The target is a CBS domain-containing protein from Nitrososphaeria.

Target sequence: MKAFDLMSTDLEAARENATITEIGTRLILRSINGLPIIEEDGKVIGILTIIDILRAIKENKDLDTLKAKDLMTSNPKTVNQQTDMIEIIKLMDNEGIEMVPVVDENNDNRLIGVVSRKDILEEKFNERFVTLGMKKTITKSMGE

Starting nanobody (VHH) sequence, with each chain numbered sequentially: EVQLVESGGGLVQAGGSLRLSCVASGINSNINLMAWYRQPPGNERDWVATIVGEGTYYADSVKGRFTVSRDNAKNTLYLQMNSLEPEDTATYYCWDPLRGIWGQGTLVTVSS

In silico complex, binder last:
Amino acid sequence: MKAFDLMSTDLEAARENATITEIGTRLILRSINGLPIIEEDGKVIGILTIIDILRAIKENKDLDTLKAKDLMTSNPKTVNQQTDMIEIIKLMDNEGIEMVPVVDENNDNRLIGVVSRKDILEEKFNERFVTLGMKKTITKSMGE
Amino acid sequence: EVQLVESGGGLVQAGGSLRLSCVASGINSNINLMAWYRQPPGNERDWVATIVGEGTYYADSVKGRFTVSRDNAKNTLYLQMNSLEPEDTATYYCWDPLRGIWGQGTLVTVSS
């Protein structure tokens, strides 16, 4: 199972000059833990997560004055479409990260998708339901 | 001042087809990441399809029936909708997440 099979494609993304209040609102409304920060051409330059915003609150920063580039992780770890699930899990564990951008390494690291810890767990638990003799429920959604 | 303007909505019989357009004015670069969403009457806005780089992706409910495409020379995003069902009735919006902007929407009504 590879990043292409696991990744979310109903993508959220933002520019480095997007405000933190805009991003925070989108994270809440979409129920997602973060989003990539990209350039106009799609090149991934950062990642911004809920914990980055919470740290800013802890440090008593004025969120109304902050932009994505002020809180994002610059030059984040990324994977490609063919990266195996176990390699993604190792990366997440070793780096302490909740989500990884999937990029086209042959095209200036442009964004293709995002893999979260939840994406991986949902896929693994679907296999468990099949193993336990439960009715198969999601095979057609995964890669037709 | 980028603006997104959808068009191509209307009334169509079940089983019919429509093609929606979203013209992105004020953009000087190629369309790299854009999406279609829809809002059925009285419901929340739901994701329909995404174009990102060379890839196209679809919600399960429209997969095989809808096709998203772009014409970068015209700064236009398209949604070809085939085999329409009454459940496809909604206002369709294009979304530019990079700029955080929505179009005004175009209404699609599919009668049974």

All structures and binding outcomes described here are computed predictions, not measurements.

## Candidate 1

Tyr57, in the binder's CDR2 loop, rests against the target's Met7 and Thr9. What does Y57S do to predicted affinity?

Result: It is expected to reduce affinity greatly, so the starting design remains the running best. The binder can no longer be placed reliably on the target. Serine keeps a hydroxyl but is probably too short to cover the surface that the ring reaches.

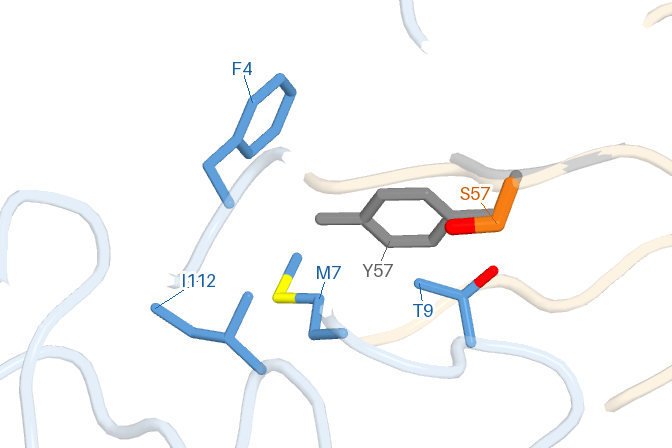
Y57S overlaid on the earlier pose, with the old side chain gray, the new one orange, and target residues Phe4, Met7, Thr9 and Ile112 blue. Only one of the repeated predictions is pictured each time, with dashes for its possible hydrogen bonds; the text goes by what most predictions agree on, which may be fewer bonds.

## Candidate 2

Asn32 in CDR1 contacts the target's Asp41. How does N32R, which puts a positive charge beside that acid, fare?

Result: Computed binding drops sharply, and the substitution is discarded. No dependable binding geometry emerges. The target's Arg110 is also nearby, so a long, positively charged side chain may suit this patch less than Asp41 alone suggests.

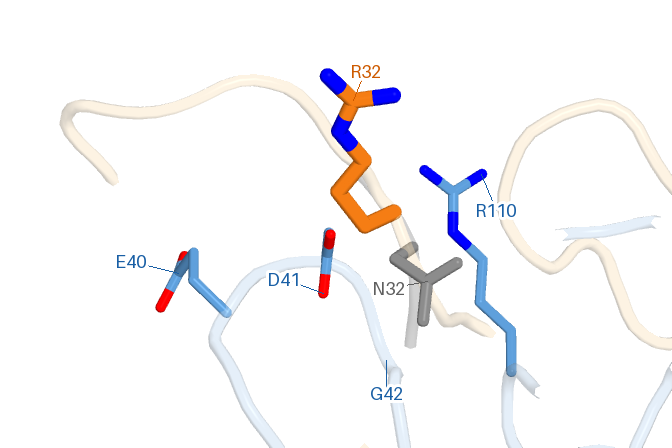
N32R with target residues Glu40, Asp41, Gly42 and Arg110.

## Candidate 3

Ser29 in CDR1 grazes the target's Glu40, while Gly55 in CDR2 has no consistent partner. What follows from S29G/G55V?

Result: The pair brings a predicted gain and becomes the running best. Gly29 makes no lasting contact, but Val55 meets the target's Met142. The binder's Tyr57 now also lies against the target's Ile112 and hydrogen-bonds to its backbone. Added nonpolar contact and a better seated CDR2 may explain the gain, though neither substitution is tested alone.

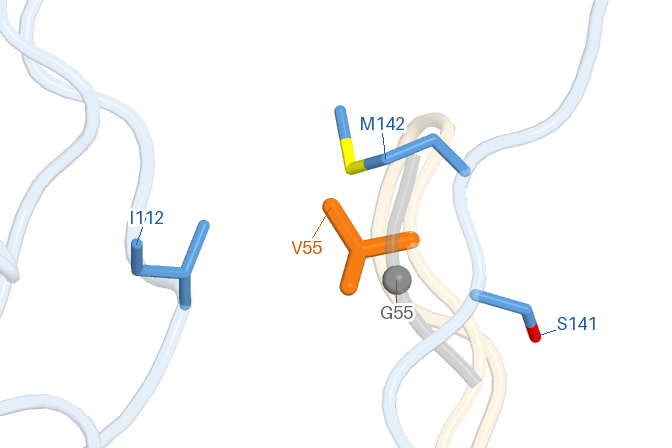
G55V with target residues Ile112, Ser141 and Met142.

## Candidate 4

In the running best, Tyr57 touches the target's Met7, Thr9, Ile112 and Lys140 and bonds to the Ile112 backbone. What happens with the smaller ring of Y57H?

Result: Computed binding goes down, and Tyr57 stays. His57 keeps only the Met7 contact. The binder shifts, bringing its Val52 against the target's Leu111 and breaking the hydrogen bond from its Thr50 to the target's Thr9 backbone. Histidine probably cannot reach across the site as tyrosine does.

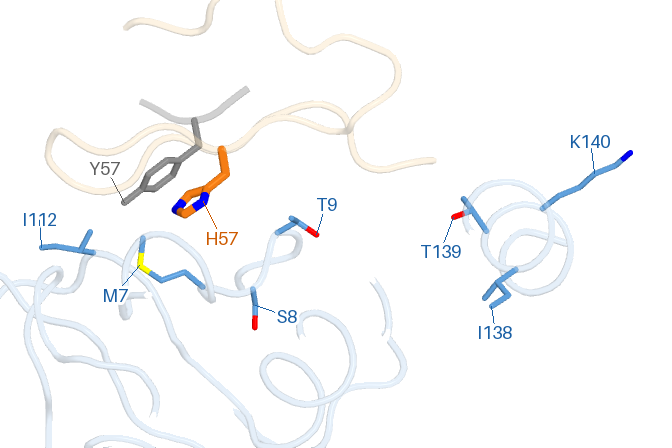
Y57H with target residues including Met7, Thr9, Ile112 and Lys140.

## Candidate 5

In CDR3, the backbone of Pro97 hydrogen-bonds to the target's Arg26, and Leu98 nestles among the target's Ala13, Ala14, Arg15 and Ile38. How does P97I/L98V, which keeps both positions nonpolar, compare?

Result: The predicted loss is large, and neither substitution is kept. The placement of the binder becomes uncertain. Removing proline may loosen the loop, and valine has less reach than leucine, but the two effects cannot be separated.

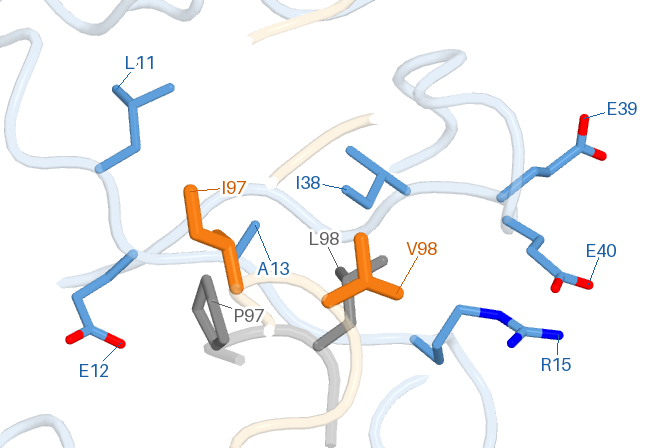
P97I/L98V with target residues including Leu11, Ala13, Arg15 and Ile38.

## Candidate 6

The binder's Pro97 engages the target's Arg26 through its backbone. What is the effect of P97Y alone?

Result: Affinity is expected to fall steeply, so Pro97 is retained. The prediction yields no trustworthy arrangement of the two chains. Tyrosine also has a backbone carbonyl, but proline's ring restricts the backbone and may hold that group toward Arg26. The added bulk could also be hard to accommodate.

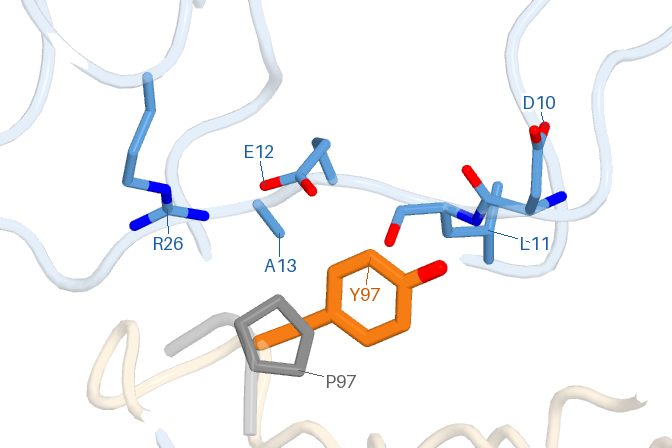
P97Y overlaid on the earlier pose, with target residues Asp10, Leu11, Glu12, Ala13 and Arg26.

## Candidate 7

Arg99 in CDR3 forms a salt bridge with the target's Glu40 but sits close to the like-charged target residue Arg15. What comes of P97Y/R99D, which reverses that charge and also replaces the proline bonded to the target's Arg26?

Result: Computed binding falls far below that of the running best, and the pair is dropped. Again the binder finds no reliable position. Aspartate could attract Arg15 but would repel Glu40. Since P97Y alone gives a large predicted loss, this candidate shows only that R99D does not rescue it.

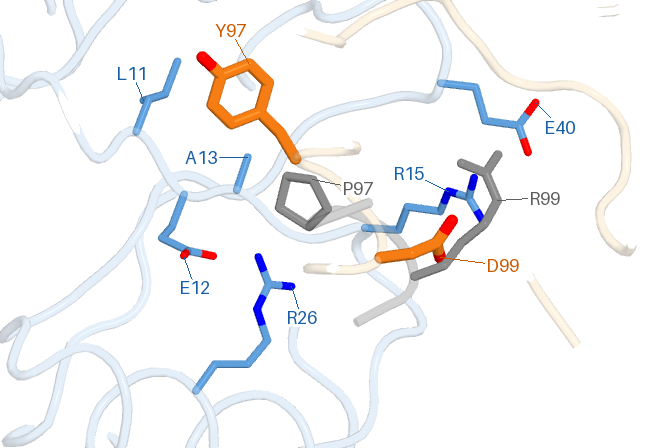
P97Y/R99D with target residues including Arg15, Arg26 and Glu40.

## Candidate 8

P97I/L98A replaces the binder's proline at the target's Arg26 and trims the leucine that contacts the target's Ala13, Ala14, Arg15 and Ile38. Which way does computed binding move?

Result: It goes down by a wide margin, leaving the running best unchanged. The modelled complex is too uncertain to assign contacts. Alanine would leave much of leucine's space empty, but both substitutions tried at position 98 come with P97I, so the importance of Leu98 remains an inference.

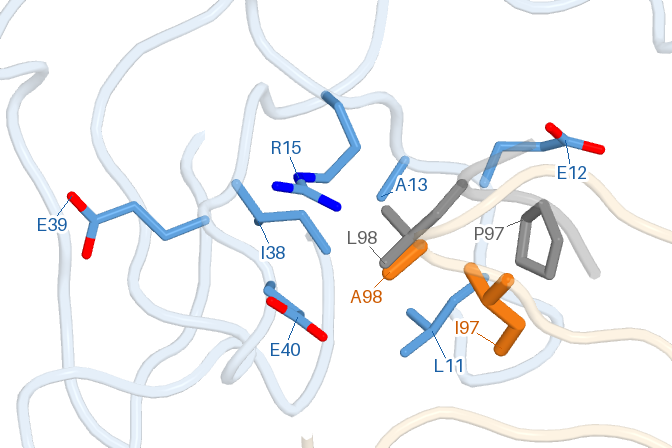
P97I/L98A with target residues including Leu11, Ala13, Arg15 and Ile38.

## Candidate 9

Glu54 in CDR2 shares a backbone-to-backbone hydrogen bond with the target's Gly143, and Gly100 in CDR3 only brushes the target's Glu22 and Arg26. What does E54Q/G100N do?

Result: The pair is expected to enhance affinity and joins S29G/G55V in the running best. Gln54 has no persistent target contact, whereas Asn100 lies against Arg26. That added contact may help, as may removing a negative charge near a target rich in acidic residues. Neither substitution can be credited separately.

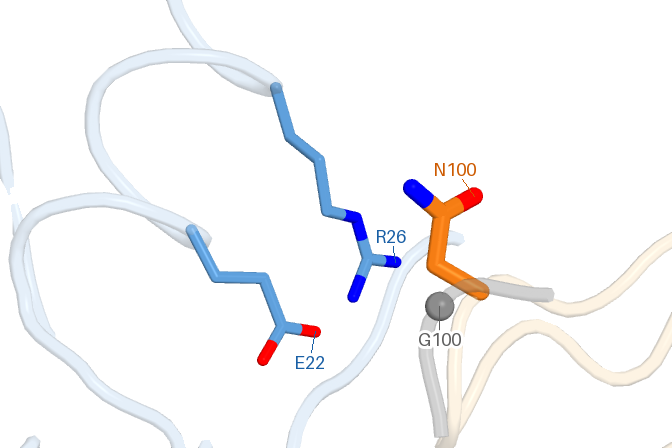
G100N with target residues Glu22 and Arg26.

## Candidate 10

Asn32 in CDR1 still contacts only Asp41 on the target. How does the aromatic substitution N32Y fare?

Result: A large predicted gain makes this the running best. Tyr32 spans the target's Asp41, Gly42, Arg110 and Leu111 and hydrogen-bonds to the Leu111 backbone. The binder's Tyr57 loses its packing against the target's Ile112 but keeps the hydrogen bond. A neutral ring with a polar tip seems to suit this site, bridging two target loops without the charge that arginine brings.

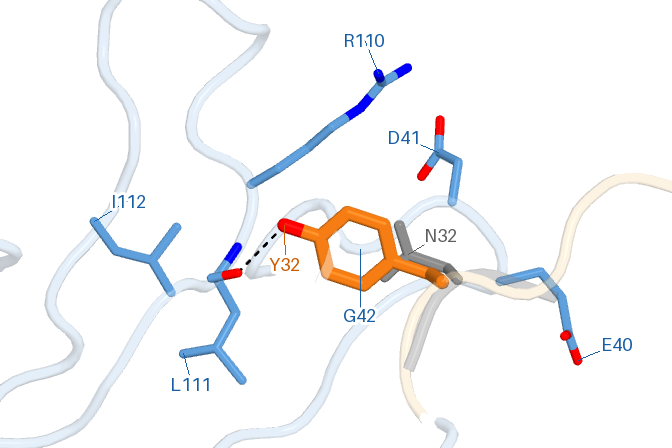
N32Y with target residues including Asp41, Gly42, Arg110 and Leu111.

## Candidate 11

In CDR2, Thr50 hydrogen-bonds to the backbone of the target's Thr9, while Thr56 has no regular contact. What is predicted for T50M/T56H?

Result: Affinity is expected to decline, so both threonines stay. Met50 touches the target's Leu11, and His56 contacts the target's Gly143 and forms a backbone-to-backbone bond with its Ser141. The binder's Gln54 gains a backbone bond to Gly143, and its Val55 meets the target's Phe4 and Ile112.

However, the Thr9 bond is gone, and binder residues Leu33, Trp47 and Tyr57 lose their respective contacts with target residues Leu11, Asp10 and Met7. These losses plausibly outweigh the additions, though either substitution could be responsible.

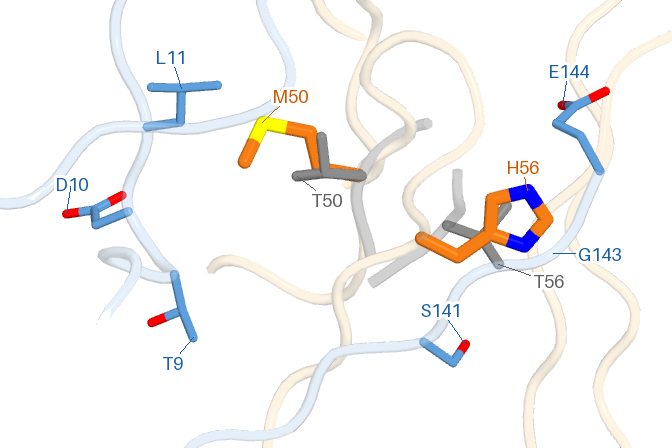
T50M/T56H with target residues including Thr9, Leu11, Ser141 and Gly143.

## Candidate 12

Leu33 in CDR1 leans on the target's Leu11, and Arg99 in CDR3 pairs with the target's Glu40 while lying near its Arg15. What happens with L33V/R99V?

Result: Computed binding goes down sharply, and the pair is not carried forward. Val33 and Val99 only skim the target's Ile38 and Arg15, respectively. The binder's Thr50 and Asn100 lose their target contacts, and its Trp95 moves from the target's Arg30 to Arg26. Binder residues Val52 and Val55 pick up contacts with the target's Leu111 and Ile112. Losing both the Leu11 contact and the salt bridge probably costs more than relieving the repulsion from Arg15 returns.

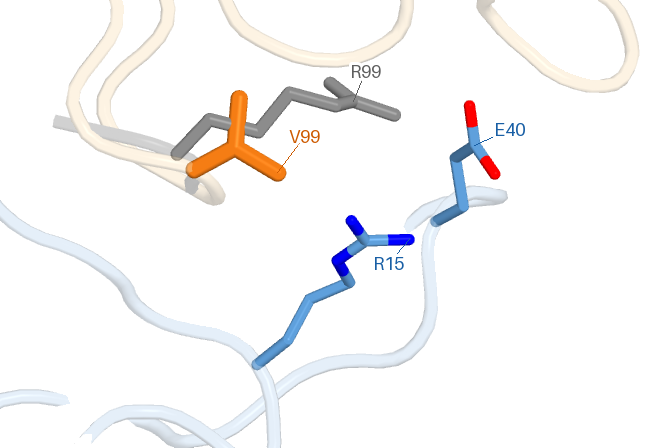
R99V with target residues Arg15 and Glu40.

## Candidate 13

The binder's Tyr32 covers the target's Asp41, Gly42, Arg110 and Leu111 and bonds to the Leu111 backbone. How does Y32R compare?

Result: There is a large predicted loss, and Tyr32 is kept. As with N32R, no convincing complex is modelled. Arginine fares poorly in two backgrounds, which is consistent with repulsion from Arg110, and here it also removes a ring that appears to fit well.

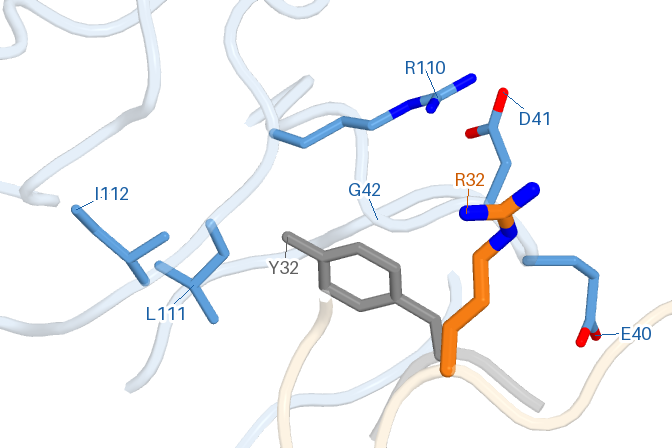
Y32R overlaid on the earlier pose, with target residues including Asp41, Gly42, Arg110 and Leu111.

## Candidate 14

The binder's Tyr57 contacts the target's Met7 and Thr9 and hydrogen-bonds to its Ile112 backbone. What does Y57F, which removes only the hydroxyl, do?

Result: It is expected to reduce affinity greatly, so tyrosine remains. Phe57 lacks the Ile112 bond and settles against the target's Ser8, Thr9 and Leu11. Binder residues Leu33, Trp47 and Thr50 lose their respective interactions with the target's Leu11, Asp10 and Thr9, although the binder's Val52, Trp95 and Arg99 gain contacts. The hydroxyl probably anchors the ring and helps keep its neighbours aligned.

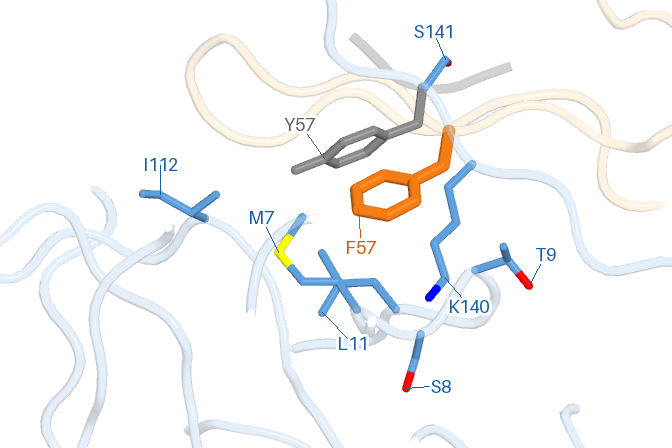
Y57F with target residues including Met7, Ser8, Thr9, Leu11 and Ile112.

## Candidate 15

Tyr58 in CDR2 has no stable target contact, unlike the adjacent Tyr57, which engages the target's Met7, Thr9 and Ile112. How does Y57F/Y58N compare with the running best?

Result: Computed binding is lower, and the running best stands. Phe57 touches the target's Met7, Ser8 and Thr9 without bonding to Ile112, and Asn58 stays unengaged. The binder's Val55 and Trp95 gain contacts, but its Leu33, Trp47 and Thr50 lose the same interactions as with Y57F alone, again pointing to the missing hydroxyl. The contacts do not clearly explain why the loss is milder here.

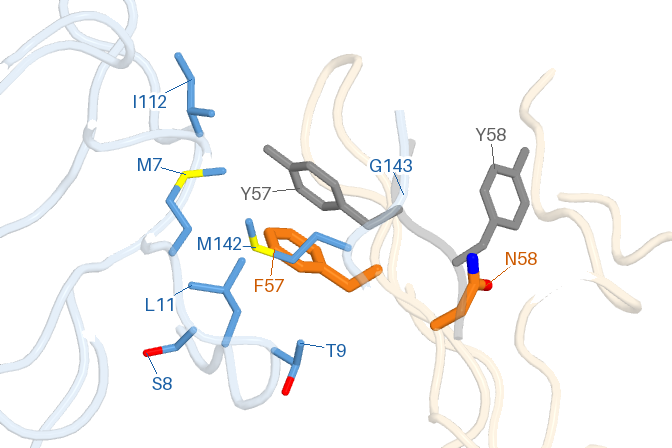
Y57F/Y58N with target residues including Met7, Ser8, Thr9 and Ile112.

## The final design

Candidate 10 is the overall best. It carries S29G/N32Y/E54Q/G55V/G100N, has a confidently modelled interface and shows a large predicted gain over the starting design.

Final sequence: EVQLVESGGGLVQAGGSLRLSCVASGINGNIYLMAWYRQPPGNERDWVATIVGQVTYYADSVKGRFTVSRDNAKNTLYLQMNSLEPEDTATYYCWDPLRNIWGQGTLVTVSS

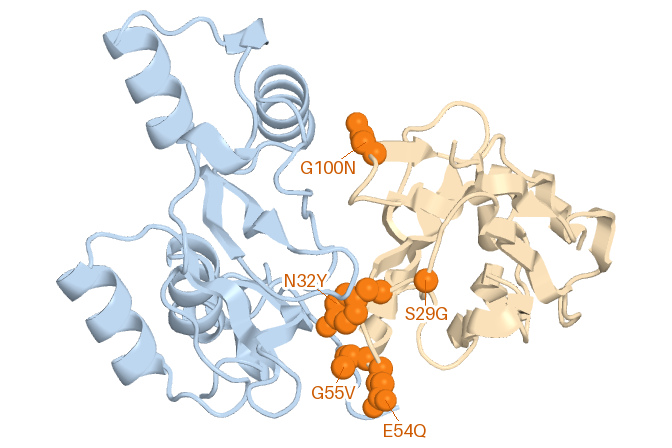
The whole final complex, with the target pale blue, the binder pale orange and the side chains that differ from the start as orange spheres.

## What this target wants from a binder

The predictions favor tyrosines at binder positions 32 and 57, where each combines ring packing with a hydrogen bond to the target backbone, at Leu111 and Ile112 respectively. Single substitutions support both choices, and also support proline over tyrosine at position 97, whose backbone bonds to the target's Arg26.

Paired substitutions give less direct support for keeping the binder's Thr50 as a small hydrogen-bonding partner for the target's Thr9, and its Arg99 as a positive charge for the target's Glu40. The same holds for leucines at binder positions 33 and 98, against the target's Leu11 and the patch around its Ile38. The binder's Val55 and Asn100 each arrive as part of a predicted gain. Its Tyr37, Trp47, Val52 and Trp95 complete the modelled interface but are never varied.

The predictions disfavor arginine at position 32 and serine, histidine or even phenylalanine at 57. They also disfavor every tested candidate that replaces Pro97 or shortens the interface leucines. Extra contacts elsewhere do not appear to compensate when the binder loses its hold on the target's stretch from Met7 to Leu11.